# Mutations in a nanobody designed against a viral cathepsin

The target was the viral cathepsin of Spodoptera exigua nuclear polyhedrosis virus.

Target sequence: PVSFDWRSMNKITSVKDQGMCGACWRFASLGALESQYAIKYDRLIDLSEQQLVDCDFVDMGCDGGLIHTAYEQIMKMGGVEQEFDYSYKAERQPCALKPHKFATGVRNCYRYVILNEERLEDLLRYVGPIAIAVDAVDLTDYYGGIVSFCENNGLNHAVLLVGYGVENNVPYWIIKNSWGSDYGEDGYVRVRRGVNSCGMINELASSAQVV

Starting nanobody, numbered sequentially rather than by an antibody scheme: EVQLVESGGGLVQPGGSLRLSCAASGRSIRRFNMAWYRQAPGKGRELVAGILWYGATKYADSVKGRFTISRDNAKNTLYLQMNSLRPEDTAVYYCAAVEVSYFGGSGLEEENVDYWGQGTLVTVSS

This is the structural model for those sequences.
Amino acid sequence: PVSFDWRSMNKITSVKDQGMCGACWRFASLGALESQYAIKYDRLIDLSEQQLVDCDFVDMGCDGGLIHTAYEQIMKMGGVEQEFDYSYKAERQPCALKPHKFATGVRNCYRYVILNEERLEDLLRYVGPIAIAVDAVDLTDYYGGIVSFCENNGLNHAVLLVGYGVENNVPYWIIKNSWGSDYGEDGYVRVRRGVNSCGMINELASSAQVV
Amino acid sequence: EVQLVESGGGLVQPGGSLRLSCAASGRSIRRFNMAWYRQAPGKGRELVAGILWYGATKYADSVKGRFTISRDNAKNTLYLQMNSLRPEDTAVYYCAAVEVSYFGGSGLEEENVDYWGQGTLVTVSS
Repeated sequence: PVSFDWRSMNKITSVKDQGMCGACWRFASLGALESQYAIKYDRLIDLSEQQLVDCDFVDMGCDGGLIHTAYEQIMKMGGVEQEFDYSYKAERQPCALKPHKFATGVRNCYRYVILNEERLEDLLRYVGPIAIAVDAVDLTDYYGGIVSFCENNGLNHAVLLVGYGVENNVPYWIIKNSWGSDYGEDGYVRVRRGVNSCGMINELASSAQVV
Repeated sequence: EVQLVESGGGLVQPGGSLRLSCAASGRSIRRFNMAWYRQAPGKGRELVAGILWYGATKYADSVKGRFTISRDNAKNTLYLQMNSLRPEDTAVYYCAAVEVSYFGGSGLEEENVDYWGQGTLVTVSS
């Protein structure tokens, strides 16, 4: 199809705000898992980024991490709690895991080599929203519209790919960010599609099979 | 390489205000977490305020509500607006830059600072 948007199917949870904590990897990872949960169970739930910040000892908490290691750590922990049960504090705290509160988990982690953006369109439609890495420096001043120019001078951020479309003959991707709902277009950014905006296909993309 | 030059320090009476500036050259501060540190005589250097590359801010408890950090990426300049100044705010104030890594971290720890300014003295006294 010419356009596709997982938001229109009610499979995307609300936009979050990471604040002073460099935990974008957790917001991207759990965003994809939340969407897989919604696809499988037809329910939206908010999962706990704080659990991963506190309890994922192979990543660096508020100092960064990798998308796929979040899923591996959720499997090792046995599950992930809801935001309600393990609330976000935007700083690392002692691990306060409560296994009886796990809302879901990860059965498998998948990583994808993205050969080109047409393949990424197919992947998005058939798999679901996908966590990706970008260089987000050119996105910090964004307030709306389609970003025409976004180079990769060092991947530094993780986001959730949720859709694509065309506006005035300009193809674009729809990206869920974690900088609050006042950022960009209600917390989302649109970048030009077909030109590897922000280096979006330079790193392995990731998704997970929800339990 | 980045060079950081602070300005705006000086003598001010208690309750007064100052605005510090840190002009950066060499590279764009867009790719840095930026901070103001201060060092009072006989004391260690402490973080006063930080601003991350994506705009999130952090303040020491002793300055919350009185100081405001901001950045102007177009002018390549970091600012610290200091209001309601007190004698205990007397210190040399330093601009600091921490390069954003692949990991996208929020680190502002003193040991991770890549570039320091030379400092500007702020004296708060009657």

All structures and outcomes below were computed rather than measured, and real binding may differ.

## 1. Leu52 to Asn and Gly104 to Arg

In the starting nanobody, the first reference, Leu52 of CDR2 lay against target Met20, and Gly104 of CDR3 grazed target Gly22 and Asn156. Mutating both gave a poorer predicted binder, which was set aside. Asn52 still met Met20, Arg104 formed a backbone hydrogen bond with target Asp63, and binder Phe103 lost its bond to target Trp25. Either mutation could have been responsible.

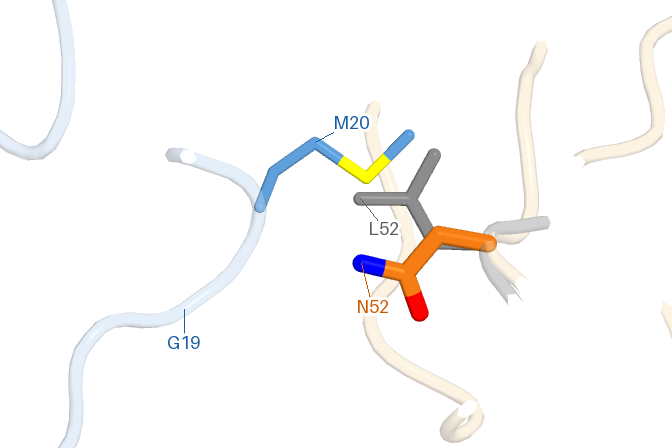
Leu52 to Asn, with the old side chain in gray, the new one in orange, and target Gly19 and Met20 in blue. Only one of the repeated predictions is pictured each time, with dashes for its possible hydrogen bonds; the text goes by what most predictions agree on, which may be fewer bonds.

## 2. Ser106 to Asn

Ser106 of CDR3 touched target Cys21 and hydrogen-bonded to the target backbone at Met20 and Cys62. With Asn, predicted binding was essentially unchanged, and the reference stayed. Asn106 rested only against target Gly22, while binder Phe103 gained a backbone bond with target Gly65, suggesting that the serine's bonds were replaceable.

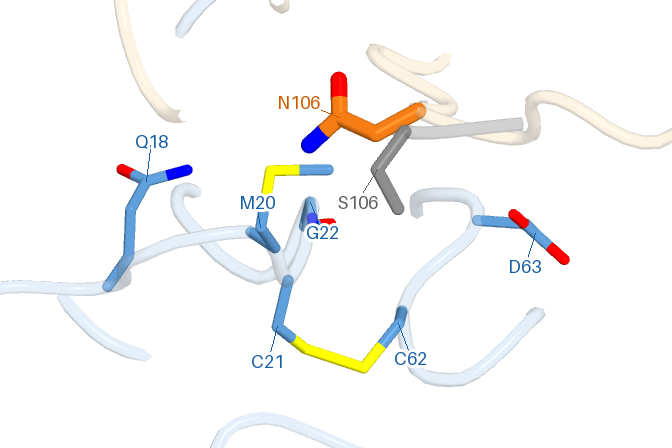
Ser106 to Asn, with target Met20, Cys21, Gly22 and Cys62.

## 3. Tyr54 to Leu

Tyr54 of CDR2 lay against target Gln18 and Trp179, hydrogen-bonding to Gln18 and the backbone of Gly19 and Cys21. Leu was predicted to impair binding severely and was dropped. The nanobody could not be placed reliably, leaving no contacts to interpret. A branched aliphatic side chain may have fitted poorly where the flat ring had been.

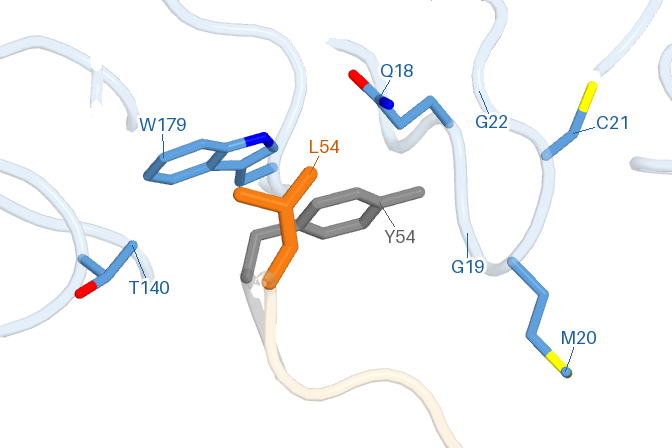
Tyr54 to Leu, with target Gln18, Gly19, Cys21 and Trp179.

## 4. Arg31 to Gln and Ala56 to Tyr

Arg31 of CDR1 formed a salt bridge with target Asp135 and touched target Val137 and Asn153; Ala56 of CDR2 met target Met20. The design was a poorer predicted binder and was not kept. Tyr56 contacted target Gly19 and Met20 and hydrogen-bonded to Asp17, but Gln31 found no lasting partner. Losing the salt bridge was a plausible cause, although neither mutation was tested alone.

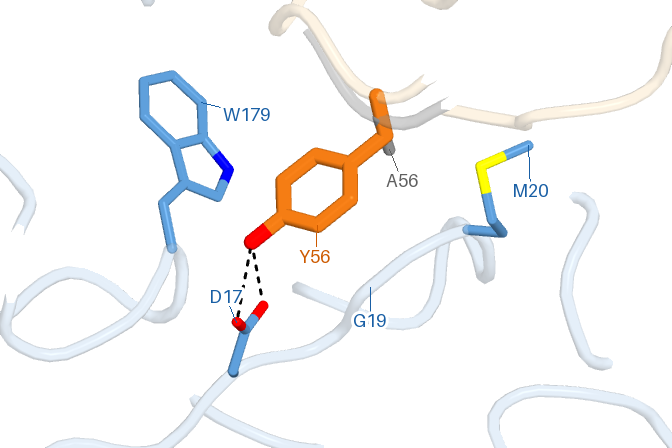
Ala56 to Tyr, with target Asp17, Gly19 and Met20.

## 5. Trp53 to Phe

Trp53 of CDR2 contacted target Ala136, Val137, Thr140, Asn156, His157 and Trp179. Phe was predicted to improve binding, and this design became the reference. The smaller ring gave up only Asn156 and His157. Binder Val100 now reached target Asn156, and binder Arg31 and Phe103 bonded to the target backbone at Asn153 and Gly65, respectively. Less bulk may have let the neighboring loops settle closer.

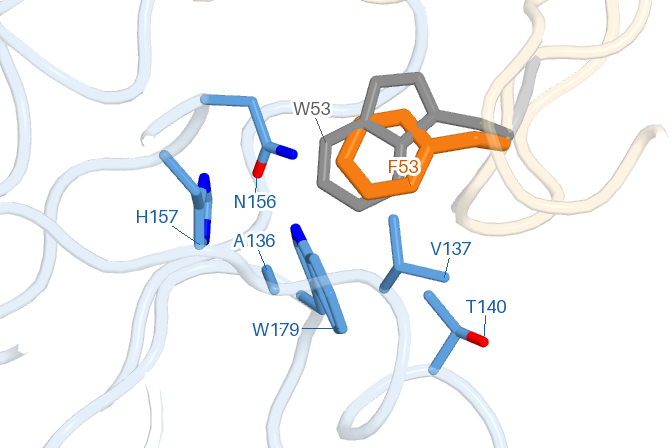
Trp53 to Phe, with target Ala136, Val137, Thr140 and Trp179.

## 6. Ser106 to Tyr

Binder Ser106 still hydrogen-bonded to the backbone of target Met20 and Cys62. Tyr made no clear difference to predicted binding and was not adopted. It reached target Gly22, Cys24, Trp25 and Asp63 and bonded to the Asn156 backbone. Losses elsewhere, including the bond from binder Tyr102 to target Glu203, may have offset these gains.

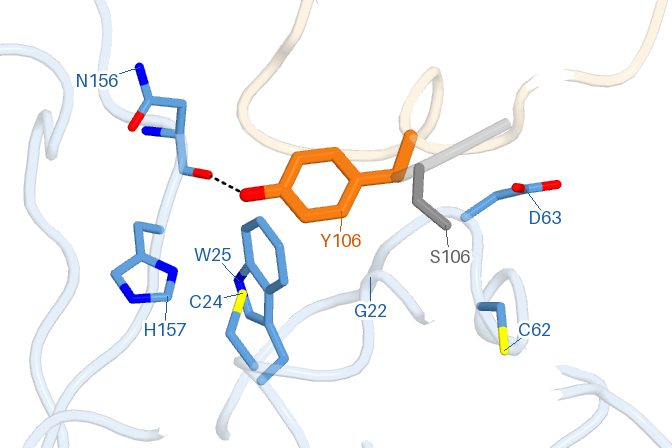
Ser106 to Tyr, with target Gly22, Cys24, Trp25, Asp63 and Asn156.

## 7. Arg31 to Tyr

Binder Arg31 paired with target Asp135, touched Val137 and bonded to the Asn153 backbone. The Tyr design was a poorer predicted binder, so Arg remained. Tyr31 touched the same residues, but a hydrogen bond replaced the salt bridge to Asp135. This suggested that positive charge mattered beside the acidic side chain.

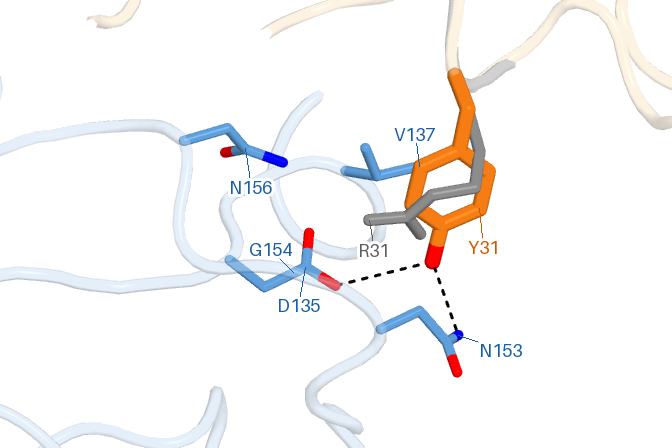
Arg31 to Tyr, with target Asp135, Val137 and Asn153.

## 8. Phe53 to Asn

Binder Phe53 sat among target Ala136, Val137, Thr140 and Trp179. Predicted binding stayed about level with Asn, and Phe was retained. Asn53 only brushed Val137 and Thr140, but binder Tyr54 gained contact with Thr140 and binder Arg31 formed a salt bridge with target Glu151. These neighbors may have compensated for the missing ring.

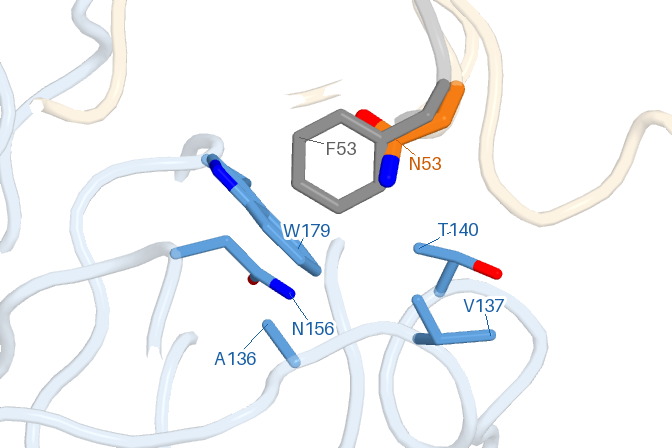
Phe53 to Asn, with target Ala136, Val137, Thr140 and Trp179.

## 9. Tyr54 to Ala

Binder Tyr54 leaned on target Trp179 and hydrogen-bonded to target Gln18 and the Gly19 backbone. Ala gave a comparable predicted binder, leaving the reference in place. Ala54 kept only the Trp179 contact, and binder Tyr102 gained one with target Trp25. The tyrosine's bonds thus appeared dispensable. The earlier Leu result may have reflected its shape or the Trp then beside it at position 53.

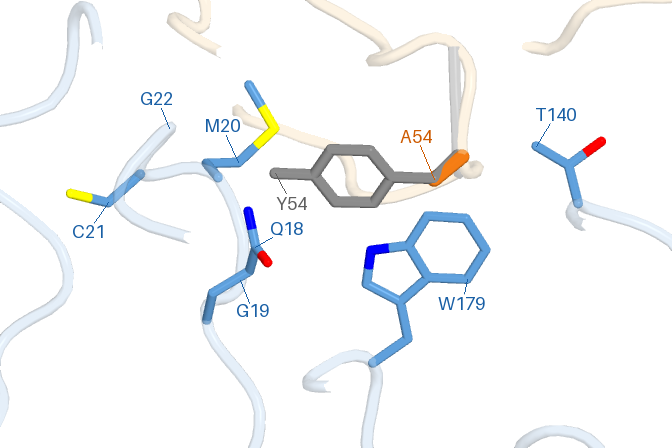
Tyr54 to Ala, with target Gln18, Gly19 and Trp179.

## 10. Leu52 to Tyr and Tyr102 to Ile

Binder Leu52 touched target Met20, while Tyr102 of CDR3 met target Leu66 and Leu155 and hydrogen-bonded to Glu203. Together the mutations were predicted to have little effect on binding, and neither was kept. Tyr52 stayed on Met20. Ile102 lay along target Leu155 through Ala158, touched Leu204 and made a backbone bond with Leu155. Binder Phe103 lost its hold on target Met60 and Gly65, possibly canceling any gain.

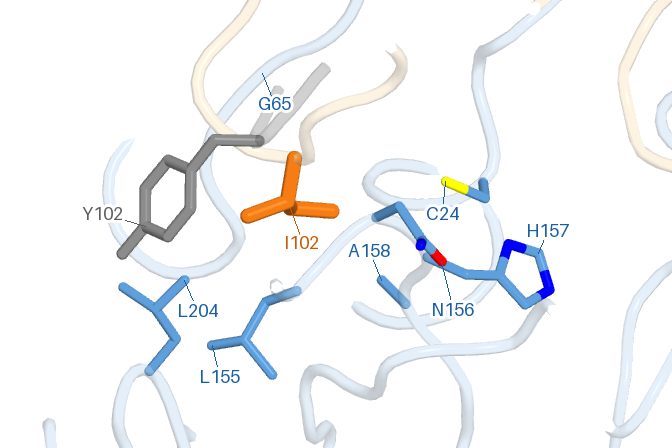
Tyr102 to Ile, with target Leu155, Asn156, His157, Ala158 and Leu204.

## 11. Ala56 to Pro

Binder Ala56 touched only target Met20. Pro yielded a slightly better predicted binder, which became the reference. Its ring contacted target Gly19 as well as Met20. The small gain may have come from this added surface or from a stiffer CDR2 backbone.

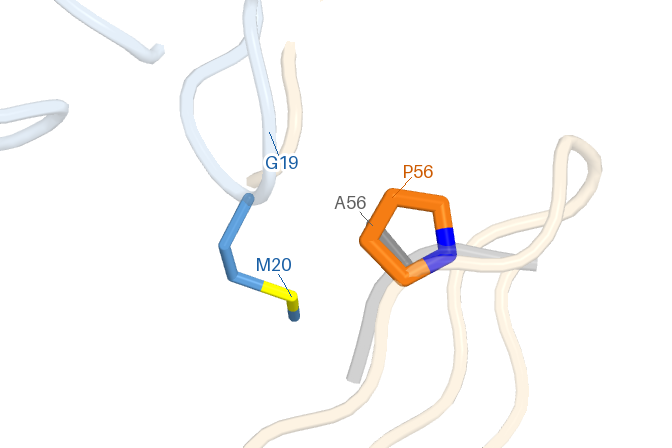
Ala56 to Pro, with target Gly19 and Met20.

## 12. Phe53 to Gly

In this reference, binder Phe53 contacted target Ala136, Val137 and Thr140. Removing its side chain produced a far poorer predicted binder, which was discarded. No dependable arrangement of the complex emerged. Because Asn had been tolerated, the likely cause was added loop flexibility or the absence of any side chain, rather than loss of the ring alone.

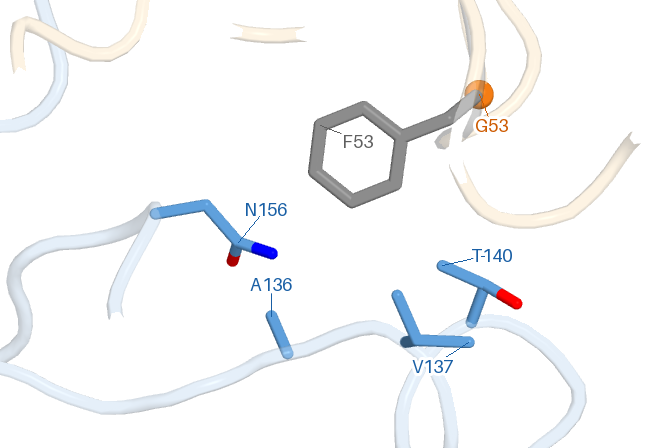
Phe53 to Gly, with target Ala136, Val137 and Thr140.

## 13. Gly105 to Tyr

Gly105 of CDR3 made only glancing contact with target Gly22, Cys62, Asp63 and Gly64. Tyr was predicted to impair binding and was not carried forward. It lay against target Met60, Asp63 and Gly64, but binder Phe53 parted from target Val137, binder Lys58 from target Met20, and binder Tyr102 lost its bond to target Glu203. Accommodating the large ring may have shifted the nanobody.

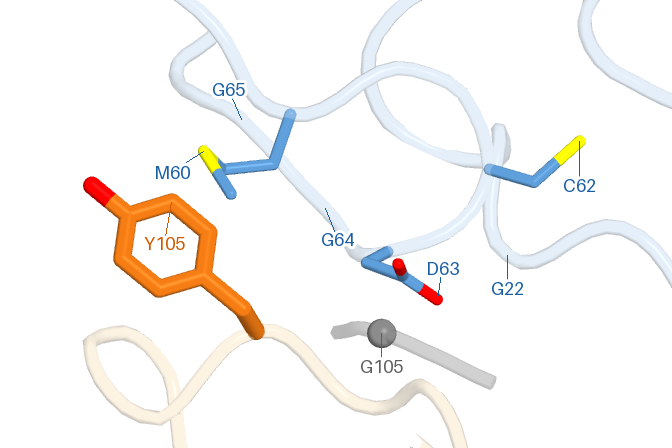
Gly105 to Tyr, with target Met60, Asp63 and Gly64.

## 14. Val100 to Ala and Phe103 to Tyr

In CDR3, Val100 touched target Asn156, while Phe103 met target Met60, Gly64 and Leu66 and bonded through its backbone to Trp25 and Gly65. Predicted binding was much the same, and the reference stood. Ala100 scarcely reached Asn156; Tyr103 held Gly64, Gly65 and Leu66 but lost Trp25 and Met60. Keeping an aromatic ring probably preserved enough of the fit.

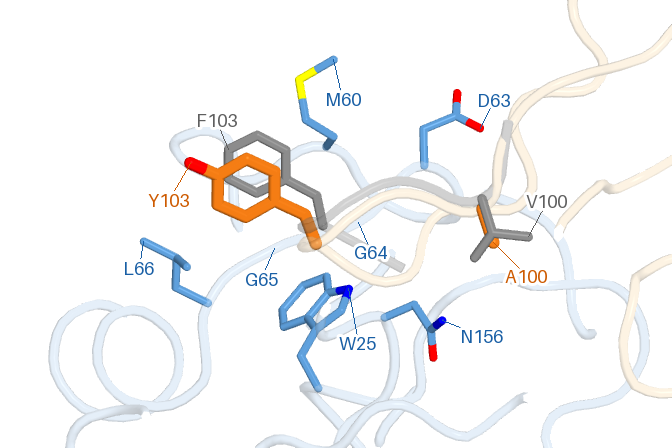
Phe103 to Tyr and Val100 to Ala, with target Met60, Gly65, Leu66 and Asn156.

## 15. Ser101 to Asn

Ser101 of CDR3 skimmed target Leu155 and Asn156. The Asn design was neither a better nor a poorer predicted binder, and Ser stayed. Asn101 was equally marginal, and binder Gly107 lost a backbone bond to target Asp63. This side chain seemed to contribute little.

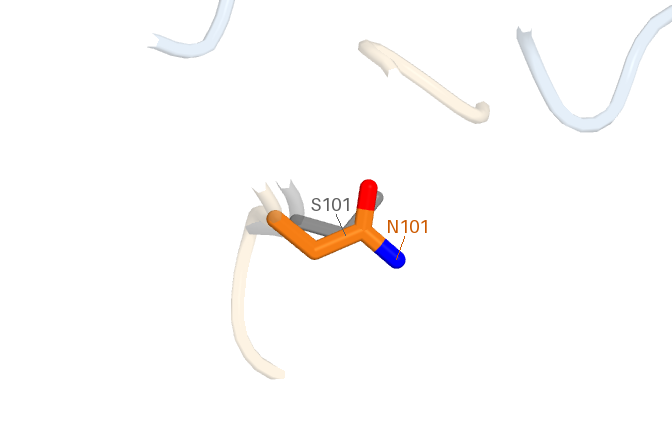
Ser101 to Asn, with no target residue near enough to be drawn.

## 16. Leu52 to His

Binder Leu52 rested against target Met20. Mutation to His was predicted to impair binding, so Leu remained. His52 kept that contact and bonded to the Met20 backbone, while binder Ser106 lost its own bond there and binder Phe103 left target Met60. A polar ring may have suited the nonpolar methionine side chain less well than Leu did.

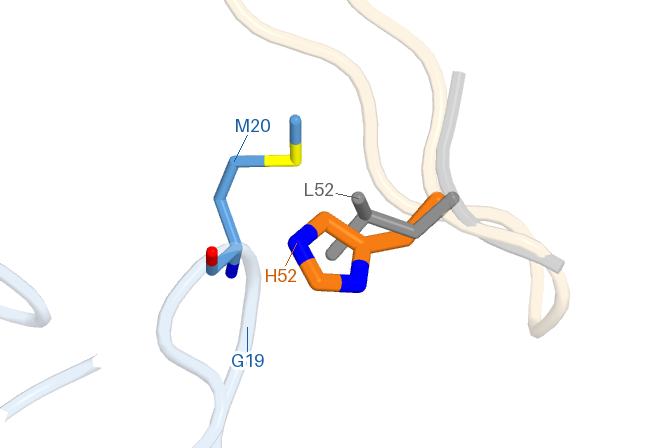
Leu52 to His, with target Gly19 and Met20.

## 17. Ser106 to Ile

Binder Ser106 touched target Cys21 and bonded to the target backbone at Met20, Gly22 and Cys62. Ile left predicted binding roughly where it was and was not adopted. It contacted only Met20, while binder Phe53 exchanged target Val137 for Trp179. As with Asn and Tyr, the serine's hydrogen bonds appeared unnecessary.

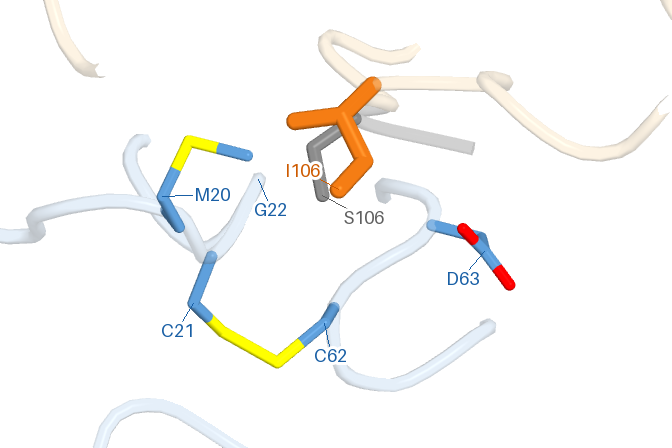
Ser106 to Ile, with target Met20, Cys21, Gly22 and Cys62.

## 18. Tyr102 to Leu and Gly105 to Pro

Binder Tyr102 contacted target Leu155 and Leu204 and hydrogen-bonded to Glu203; binder Gly105 lay loosely near target Gly22 and Cys62 through Gly64. The pair gave a better predicted binder and a new reference. Leu102 fitted against target Ala133, Leu155, Asn156 and His157, adding a backbone bond with Leu155. Pro105 took over target Met60 from binder Phe103, which gained target Leu204. Closer nonpolar packing and a stiffer CDR3 were both plausible reasons, but their shares could not be separated.

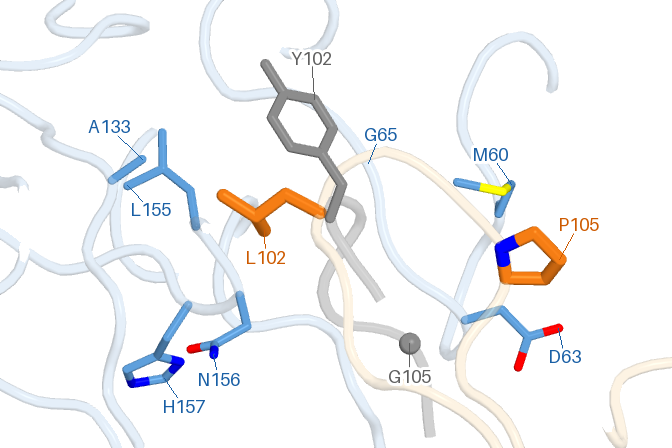
Tyr102 to Leu and Gly105 to Pro, with target Met60, Ala133, Leu155 and His157.

## 19. Arg31 to Ile and Leu52 to Phe

Binder Arg31 formed salt bridges with target Asp135 and Glu151 and contacted Val137 and Asn153; binder Leu52 touched target Met20. The mutations were predicted to impair binding greatly and were rejected. Ile31 retained only Val137, Phe52 met Met20 and target Cys21, and binder Leu102 lost its backbone bond with target Leu155. Given the earlier results at position 31, the lost charge was a likely cause, though Phe52 may have contributed.

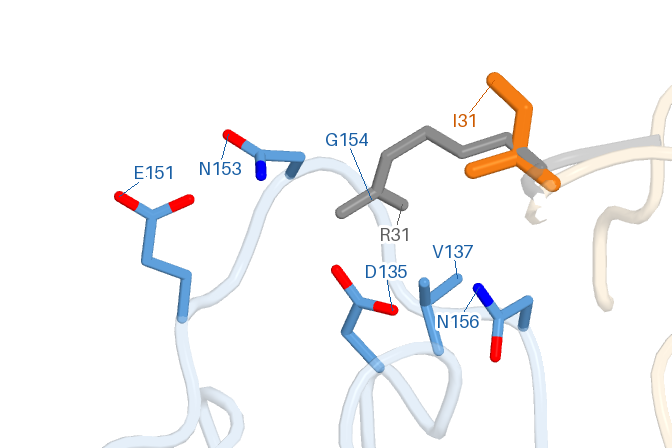
Arg31 to Ile, with target Asp135, Val137, Glu151 and Asn153.

## The final design and what the predictions favored

Design 18 was the best overall and a far better predicted binder than the starting nanobody, with a confidently modeled interface. It carried Trp53 to Phe, Ala56 to Pro, Tyr102 to Leu and Gly105 to Pro.

Final sequence: EVQLVESGGGLVQPGGSLRLSCAASGRSIRRFNMAWYRQAPGKGRELVAGILFYGPTKYADSVKGRFTISRDNAKNTLYLQMNSLRPEDTAVYYCAAVEVSLFGPSGLEEENVDYWGQGTLVTVSS

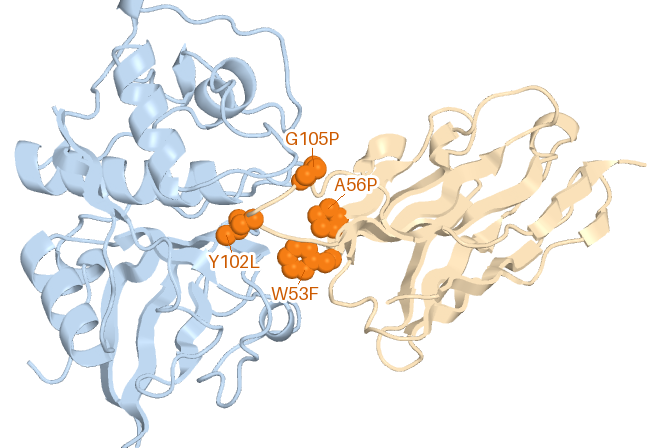
The final complex, with the target in pale blue, the binder in pale orange and the mutated side chains as orange spheres.

In CDR1, the predictions favored positive charge facing target Asp135, Asp138 and Glu151. Binder Arg30 and Arg31 supplied it, and every design lacking Arg31 fared worse. In CDR2, they favored nonpolar Leu52 and Pro56 around target Met20, and Phe over Trp at position 53, beside target Ala136, Thr140 and Trp179. In CDR3, they favored Leu102 together with Pro105, set against target Leu155 and Met60 respectively, with an aromatic residue at 103 on target Leu66. Binder positions 101 and 106 tolerated the mutations tried.

The binder changes to avoid were a neutral residue at 31, His at 52, Gly at 53, Tyr at 105 and, at least beside Trp53, Leu at 54. Extra contacts alone were a weak guide to predicted binding, since a gain at one residue often came with losses at others.